Redesigning a nanobody against RaiA, one step at a time

The target was the ribosome-associated translation inhibitor RaiA, from Bacteria candidate phyla.

Target sequence: MTIDIQGLPTRSALRTRVAKQLTEALRPLGAKPVTAKATFFAERGPGIGVRCALTVRLPYRPSVRVEHVSDTPRSAFDGSFATLERQLAKYRERLSERRRRPKKYYVAKRLLTAGLAPGEER

Starting nanobody, numbered straight along the chain: QVQLQESGGGLVQAGGSLRLSCAASGRDVDDLAMGWYRQAPGKERELVATIVLEPNTDYADSVRGRFTIARDNAKNTVYLQMNSLNPEDTAVYYCNARLSDYFLGKTYDYWGQGTQVTVSS

Folding the sequences together gives this model.
């Protein structure tokens, strides 16, 4: 697991907080090579703001990328991280469910025969 | 919870320089949106300079090119270097820090007590 933090001072409480929280969020994903990047950007315009972008690269899956803008670096991270945790929770749930080999083909075929595809909303 | 103490004000002749300091306690300055404001007698308090995340600084047009805001994280202090001062810069200068709490959805502003800058002709 690799964590890269860009756009913060080398010594800061926020850098430590970012590293700690990302480590804890990624640990349950197992021993696979998982990488995270946190990048802080200054935003221009009225009421100077900060954007925190978080990217998590998962093995054999599209990356998860989230961001949040706030007027301080800490609030920008806290907002982005809250979104990241929700998306990682969904990813973990899908991993648990795919352990089984449900008879998806039979279920999907039966639903298609009844005129409704699996997971389709009306 | 955040306390700010300004220093470095005083009397200076036109064309001179001063450096204001704002020492913060209770939070690291890199967790805050920091700025300097000033208020001349009979006028509204106006924004002078802000620093949130280096290199993102911004200045009022009246001071751009003459004033520089900087942060020293080791001393938990923000500075305002004021060069080429003129009598129109005479005011009380206030340090401001803004703290945003994402989870409560609240923004807090903290102010110092101010430091007087007087520029004589």
């Amino acid at each position: 697991m690799t964590i890269d933090i860009q756009g913060l001072p080398t010594r800061s409480a926020l850098r430590t907080r970012v590293a700690k929280q990302l480590t804890e969020a990624l640990r349950p994903l197992g021993a696979k090579p998982v990488t995270a990047k946190a990048t802080f950007f200054a935003e221009r315009g009225p009421g100077i703001g900060v954007r925190c972008a978080l990217t998590v690269r998962l093995p054999y899956r599209p990356s998860v990328r989230v961001e949040h803008v706030s007027d301080t670096p800490r609030s920008a991270f806290d907002g982005s991280f809250a979104t990241l945790e929700r998306q990682l929770a969904k990813y973990r749930e899908r991993l648990s469910e795919r352990r089984r080999r449900p008879k998806k083909y039979y279920v999907a075929k039966r639903l298609l025969t009844a005129g409704l595809a699996p997971g389709e909303e009306r | 919870q955040v306390q700010l103490q300004e220093s470095g004000g005083g009397l200076v002749q036109a064309g001179g320089s001063l450096r204001l300091s704002c020492a913060a306690s209770g939070r690291d300055v890199d967790d805050l949106a920091m700025g300097w404001y000033r208020q001349a007698p009979g006028k509204e308090r106006e924004l002078v300079a802000t620093i949130v995340l280096e290199p993102n600084t911004d200045y009022a047009d009246s001071v751009r090119g003459r004033f520089t805001i900087a942060r020293d994280n080791a001393k938990n202090t923000v500075y305002l270097q004021m060069n080429s001062l003129n009598p129109e810069d005479t005011a009380v200068y206030y340090c401001n820090a803004r703290l945003s709490d994402y989870f409560l959805g609240k923004t807090y502003d903290y102010w110092g007590q101010g430091t007087q800058v007087t520029v004589s002709s």

Everything that follows, structures and outcomes alike, was computed from predicted complexes and not measured at the bench.

Step 1 made three changes to the starting design: L32F in the first binding loop (CDR1), L53R in the second (CDR2) and F103K in the third (CDR3). The binder's L32 only grazed the target's T72. L53 lay against F40, F41, V50 and P73, a greasy patch of the target, and F103 rested on the target's D78. The triple variant's affinity for the target was estimated to be far lower than that of the starting design, which stayed the best design so far. The model could not settle on a trustworthy pose, so there were no new contacts to read. A charged arginine in place of a leucine facing that greasy patch probably suited it poorly, but with three changes at once the blame can't be assigned.

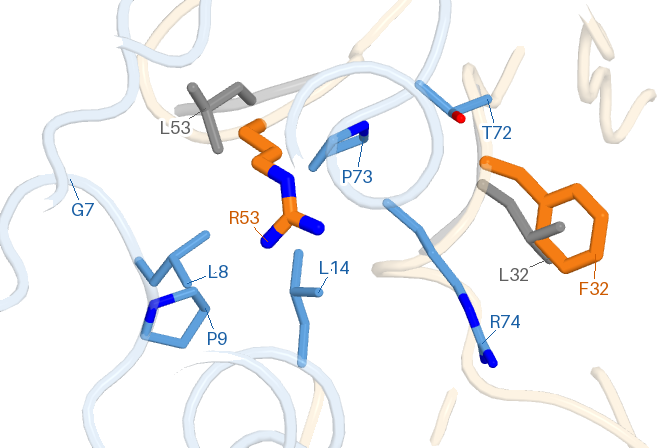
L32F and L53R laid onto the earlier design's pose, with the old side chains in gray, the new ones in orange and target residues including T72, P73 and R74 in blue. Only one of the repeated predictions is pictured each time, with dashes for its possible hydrogen bonds; the description keeps to bonds found in a majority of the models.

Step 2 was a single change, T50V, at the base of CDR2, where the binder's T50 sat against the target's I48. The T50V variant showed reduced predicted binding to the target, a plain loss, and it was dropped. V50 still lay against I48, so the contacts don't explain the result. The one sure chemical difference is that valine lacks threonine's polar hydroxyl.

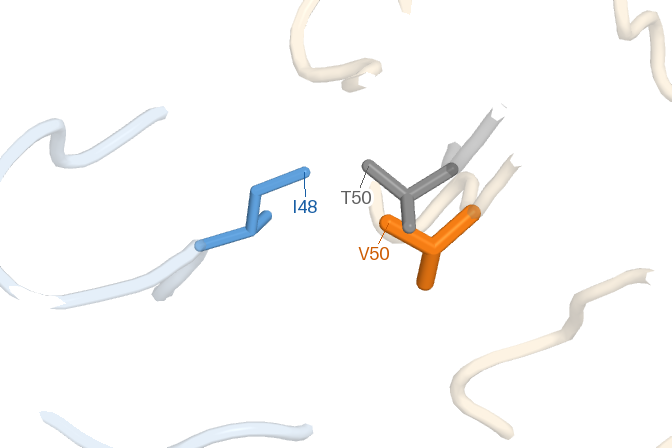
T50V beside the target's I48.

Step 3 was N56I, also in CDR2. The binder's N56 touched the target's A42, a small residue on a strand. N56I was predicted to leave the hold of the binder on the target about as it was, so the starting design was kept. I56 reached more of the target, touching F41 and I48 as well as A42, and nearby L53 swapped its contact with F40 for one with L8. The extra greasy contact may simply have been offset by that shift.

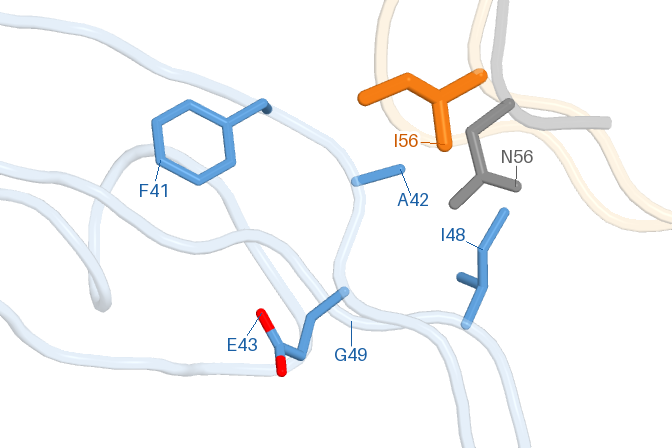
N56I with target residues F41, A42 and I48 among those drawn.

Step 4 was D58E, at the far end of CDR2, where the binder's D58 lay against the target's I48. The D58E variant's affinity for the target was estimated to be close to that of the best design so far, still the starting one, and the change was not carried forward. E58 kept the contact with I48. Aspartate and glutamate carry the same charge and differ by little in length, which probably accounts for the small effect.

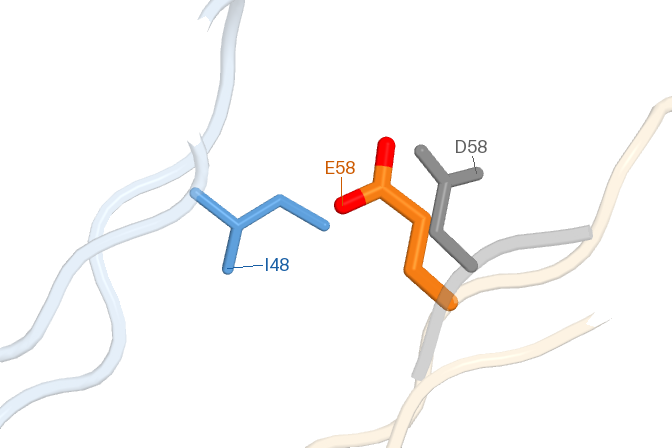
D58E beside the target's I48.

Step 5 paired N56F in CDR2 with S100T in CDR3. In the starting design N56 touched the target's A42, and S100 made a hydrogen bond to the target's D71. The double variant showed improved predicted binding to the target, a plain gain, and it became the best design so far. F56 still rested on A42, now with a large aromatic ring. T100 kept the bond to D71 and also touched S75. In CDR1, D30 now bonded to the target's S12 and D31 lay against R74. Threonine's additional methyl group plausibly helped it reach S75, but the two changes arrived together and neither can claim the gain.

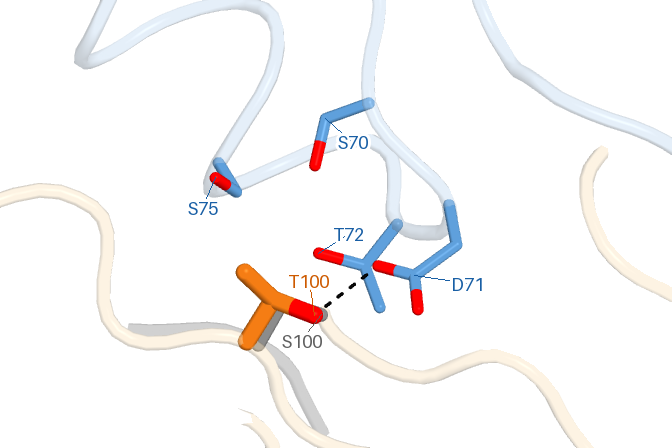
S100T with target residues S70, D71, T72 and S75.

Step 6 started from that new best and made two changes, P55S in CDR2 and T100S in CDR3. The binder's P55 had no lasting contact with the target, while T100 held D71 and touched S75. P55S with T100S was predicted to leave the hold of the binder on the target plainly looser, and the pair was rejected. S100 kept the hydrogen bond to D71 but lost S75, and D31 let go of R74. F56 and L53 picked up some new neighbors, which evidently did not make up for it. Since P55 touched nothing, the smaller side chain at position 100 is the likelier culprit, though it was never tested alone.

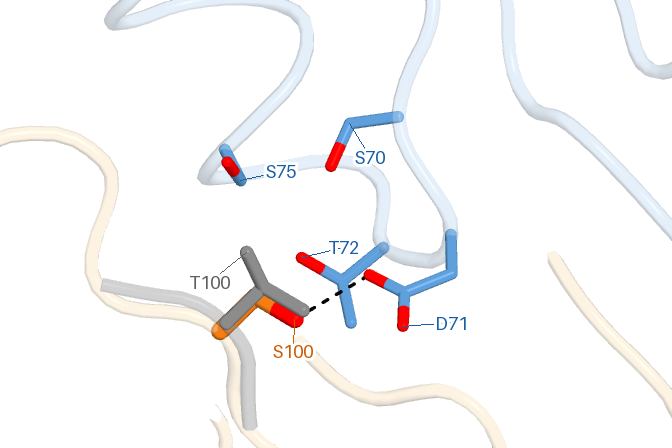
T100S with target residues S70, D71, T72 and S75.

Step 7 made three changes: D30I in CDR1, and L53V and F56I in CDR2. The binder's D30 made hydrogen bonds to the target's S12 and to the backbone of A13 and L14. L53 covered F40, F41, V50 and P73, and F56 sat on A42. The triple variant's affinity for the target was estimated to be far lower than that of the best design so far, and it went no further. I30 touched P9 but had no means of making D30's hydrogen bonds. V53, being shorter, kept only V50 and P73, while I56 touched F41, A42 and I48. The lost hydrogen bonds are a reasonable suspect, but the three effects can't be separated.

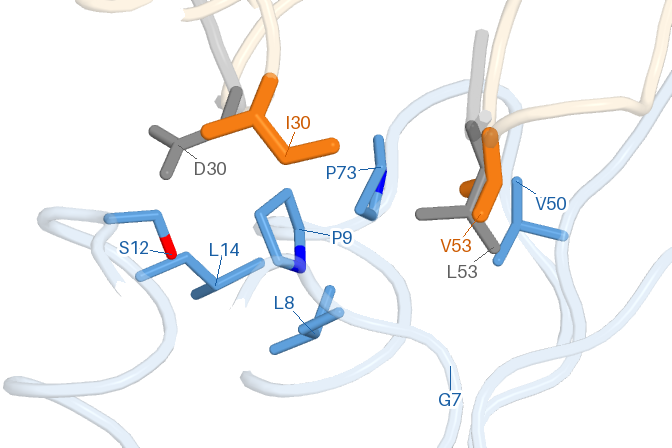
D30I and L53V with target residues including P9, S12, L14, V50 and P73.

Step 8 was Y102H, in CDR3. The binder's Y102 lay across the target's H68, S75, D78, G79 and A82, spanning a strand and a helix. The Y102H variant showed strongly reduced predicted binding to the target, and Y102 was retained. H102 made a hydrogen bond to H68 and still touched D78 and G79, but it lost S75 and A82. Histidine's ring is smaller and more polar than tyrosine's, so it probably covered this surface less well, and one new hydrogen bond did not compensate.

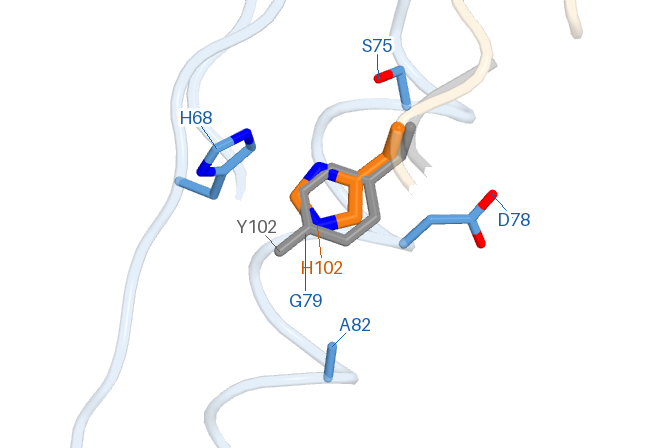
Y102H with target residues H68, S75, D78, G79 and A82.

Step 9 paired D28P in CDR1 with T100D in CDR3. The binder's D28 touched the target's A13, and T100 held D71 and touched S75. D28P with T100D was predicted to leave the hold of the binder on the target much looser, so neither was kept. P28 still touched A13. D100 bonded to S70 and to the backbone of D71, but its negative charge now sat close to D71's own. That repulsion is a likely part of the loss, although D28P was never tried by itself.

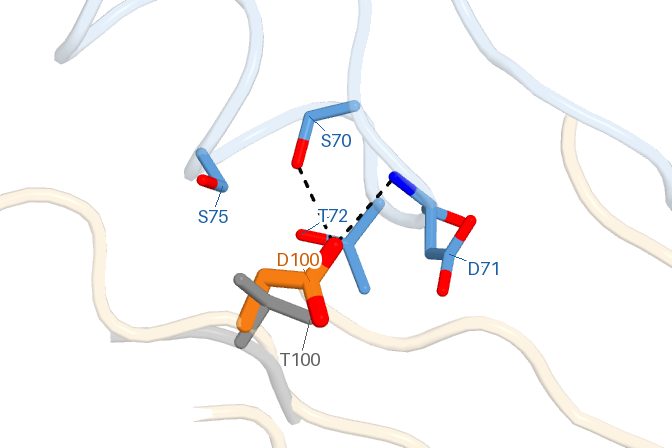
T100D with target residues S70, D71, T72 and S75.

Step 10 made three changes, one in each loop: A33L, F56Y and R98W. The binder's A33 just brushed the target's D71 and T72, F56 sat on A42, and R98 paired its positive charge with the negative D71. The triple variant's affinity for the target was estimated to be far lower than that of the best design so far, which remained the one from step 5. Again the model gave no pose worth trusting, so no contacts could be read. Tryptophan has no charge to offer D71, which may have mattered, but three changes were in play.

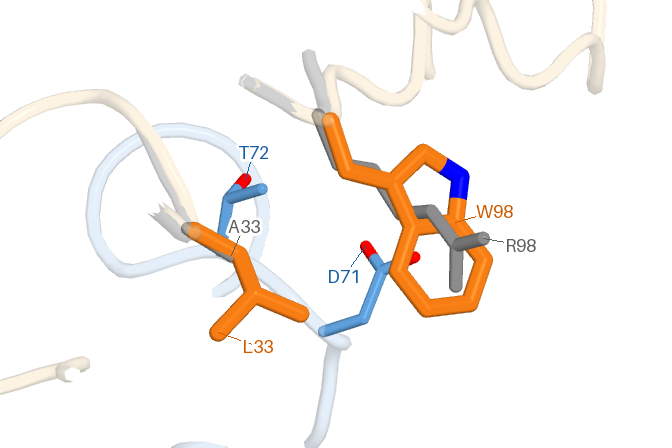
A33L and R98W laid onto the earlier design's pose, with target residues D71 and T72.

Step 11 paired D31E in CDR1 with L53Y in CDR2. The binder's D31 formed a salt bridge with the target's R74, and L53 covered F40, F41, V50 and P73. The double variant showed reduced predicted binding to the target, a plain loss, and was set aside. E31 kept its salt bridge, while Y53 touched only G7 and P73. Tyrosine is bulkier and more polar than leucine and may have fitted the greasy patch badly, though the pair was tested only as a pair.

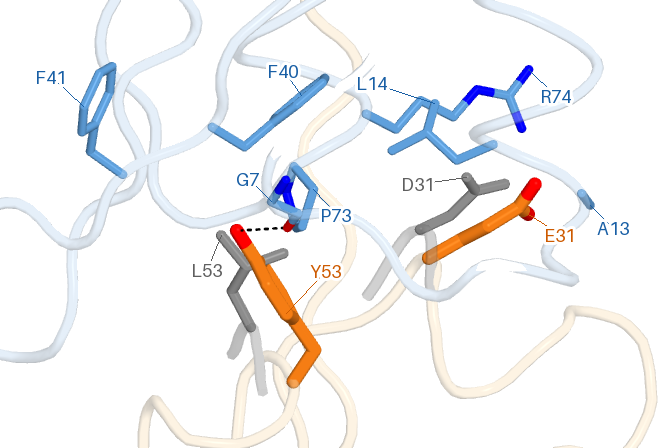
D31E and L53Y with target residues including G7, F40, F41, P73 and R74.

Step 12 returned to CDR3 with Y102E. As before, the binder's Y102 covered the target's H68, S75, D78, G79 and A82. Y102E was predicted to leave the hold of the binder on the target much looser, and the tyrosine stayed. No reliable pose came out of the model, so the contacts can't tell us why. Glutamate gives up the aromatic ring and brings a negative charge to a site that includes the negative D78, and either could plausibly hurt.

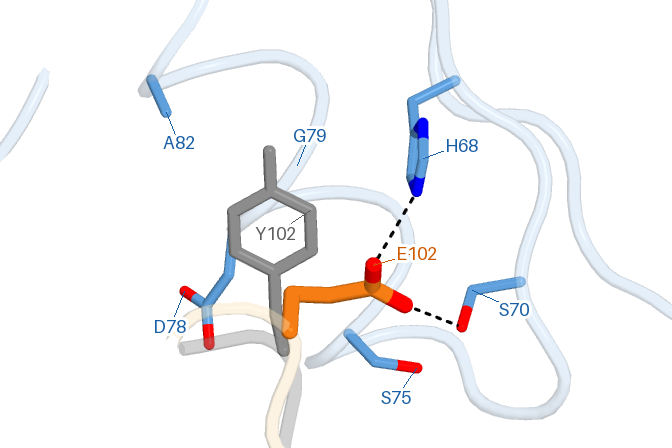
Y102E with target residues including H68, S75, D78, G79 and A82.

Step 13 was R98H, in CDR3, where the binder's R98 touched the target's D71 and formed a salt bridge with it. The R98H variant's affinity for the target was estimated to be plainly lower than that of the best design so far, and R98 was kept. H98 made a hydrogen bond to D71 in place of the salt bridge. Elsewhere, D58 gained a salt bridge with R44, while D31 lost its contact with R74 and L53 its contact with V50. Histidine usually carries less positive charge than arginine, so a weaker attraction to D71 is the likely reason.

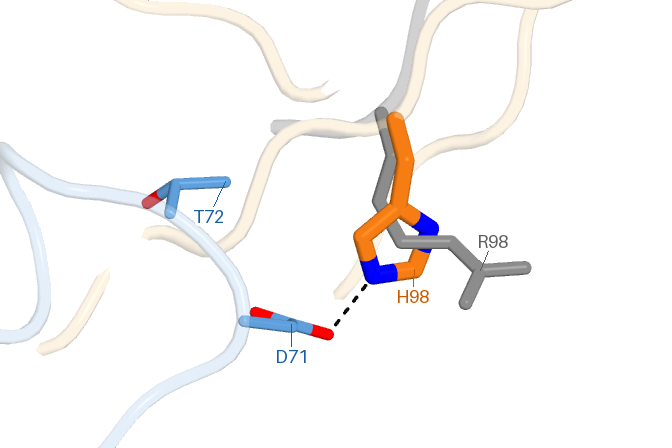
R98H with target residues D71 and T72.

Step 14 was A33I, in CDR1, where the binder's small A33 came just within reach of the target's D71 and T72. The A33I variant showed strongly reduced predicted binding to the target, and it was discarded. I33 did touch D71 and T72 more fully, yet contacts were lost around it: D31 with R74, V52 with V50, and D58 with I48. The larger side chain probably crowded a tight spot and cost the binder more than it gained.

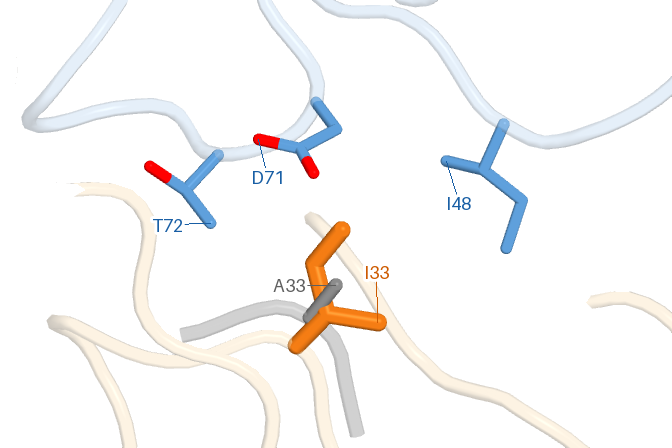
A33I with target residues I48, D71 and T72.

Step 15 made three changes to the design from step 5: D31E in CDR1, and L99D and F103Y in CDR3. The binder's D31 held the target's R74, L99 hardly met T72, and F103 rested on D78. The triple variant was predicted to leave the hold of the binder on the target tighter, a plain gain, and it became the best design so far. E31 formed salt bridges with both R17 and R74, touched L14, and made a backbone-to-backbone hydrogen bond with R74. D99 still hardly met T72, and Y103 still rested on D78. Glutamate's extra length plausibly let it serve two arginines, but the gain belongs to the three changes together.

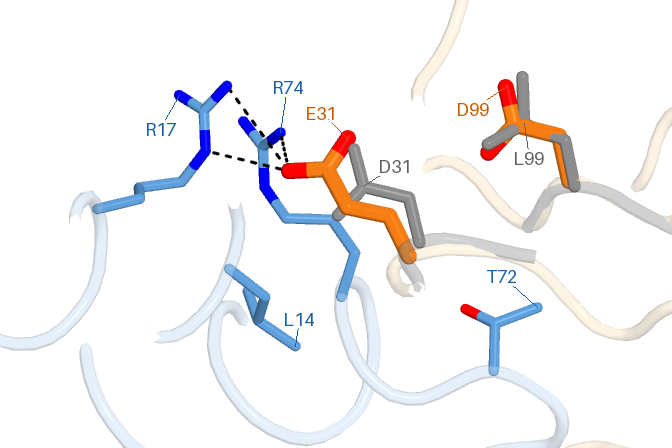
D31E and L99D with target residues L14, R17, T72 and R74.

Step 16 was a single change to that design, L53I in CDR2. The binder's L53 now covered the target's F40, F41 and V50. The L53I variant's affinity for the target was estimated to be plainly higher than that of the best design so far, and it took over that place. I53 touched F40, A42 and V50, while neighboring V52 lost I48. Isoleucine is as greasy as leucine but shaped differently, so a better fit against this patch is a fair guess.

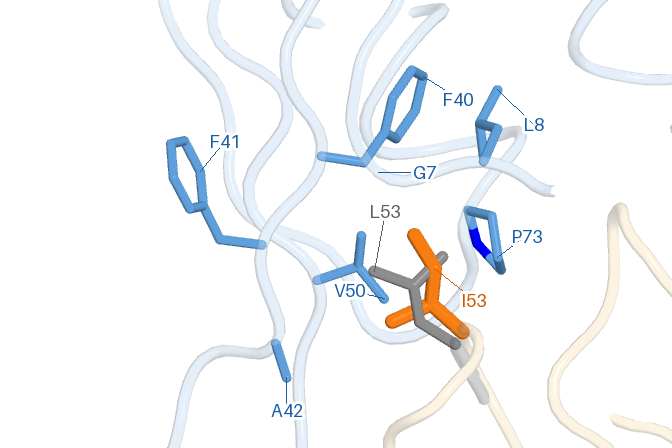
L53I with target residues including F40, F41, A42 and V50.

Step 17 paired L32R in CDR1 with D58S in CDR2. The binder's L32 lightly met the target's T72 and P73, and D58 lay against I48. The double variant showed strongly reduced predicted binding to the target, so the design from step 16 stood. R32 found no lasting contact, while S58 still touched I48. D30 lost its bond to the backbone of L14, and I53 lost A42. Another positive charge near the target's R74 may have been unwelcome, but the two changes were not separated.

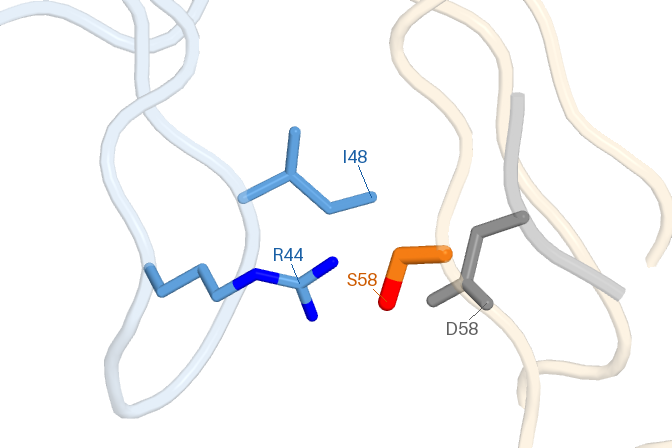
D58S with target residues R44 and I48.

The best design overall was therefore the one from step 16, predicted to bind far better than the start. It carries D31E, L53I, N56F, L99D, S100T and F103Y.

Final nanobody sequence: QVQLQESGGGLVQAGGSLRLSCAASGRDVDELAMGWYRQAPGKERELVATIVIEPFTDYADSVRGRFTIARDNAKNTVYLQMNSLNPEDTAVYYCNARDTDYYLGKTYDYWGQGTQVTVSS

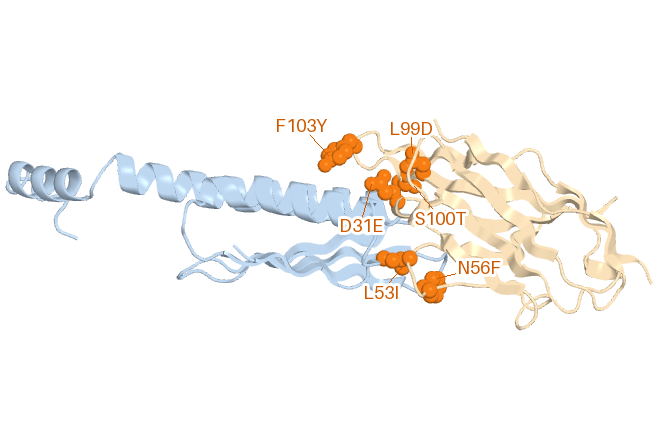
The whole final complex, with the target in pale blue, the binder in pale orange and the side chains that differ from the start as orange spheres.

So what does this target want from a binder? The predictions favor a broad tyrosine at position 102, lying over H68, S75, D78, G79 and A82; histidine and glutamate, each tried alone, both cost a great deal. At position 53 they favor a greasy side chain of the right shape against F40, A42 and V50. Isoleucine beat leucine in a clean test, while arginine, valine and tyrosine all sat in losing combinations.

Around the target's R17 and R74, a negative side chain at position 31 looks well suited. Glutamate was in one losing pair and one winning trio, so its own worth remains open. D30, with its hydrogen bonds to S12 and the backbone of A13 and L14, also looks worth keeping, on the evidence of one mixed step.

Near D71, the predictions favor a small hydroxyl side chain at position 100, with threonine ahead of serine in both mixed comparisons, and they speak against placing a negative charge there. Arginine at 98 did better than histidine, though its pairing with D71 is not among the main contacts of the final model. Position 33 is best left small, since isoleucine alone was costly. At 56, phenylalanine against A42 came in with a gain, but isoleucine alone had changed little. Position 58 tolerated glutamate for aspartate, and position 50 favored threonine over valine for reasons the contacts don't show.

In short, the predictions favor greasy side chains over the F40, A42 and V50 patch, negative charge facing the arginines, and an aromatic ring over H68 and the D78 helix. They advise against bulk at position 33 and negative charge beside D71.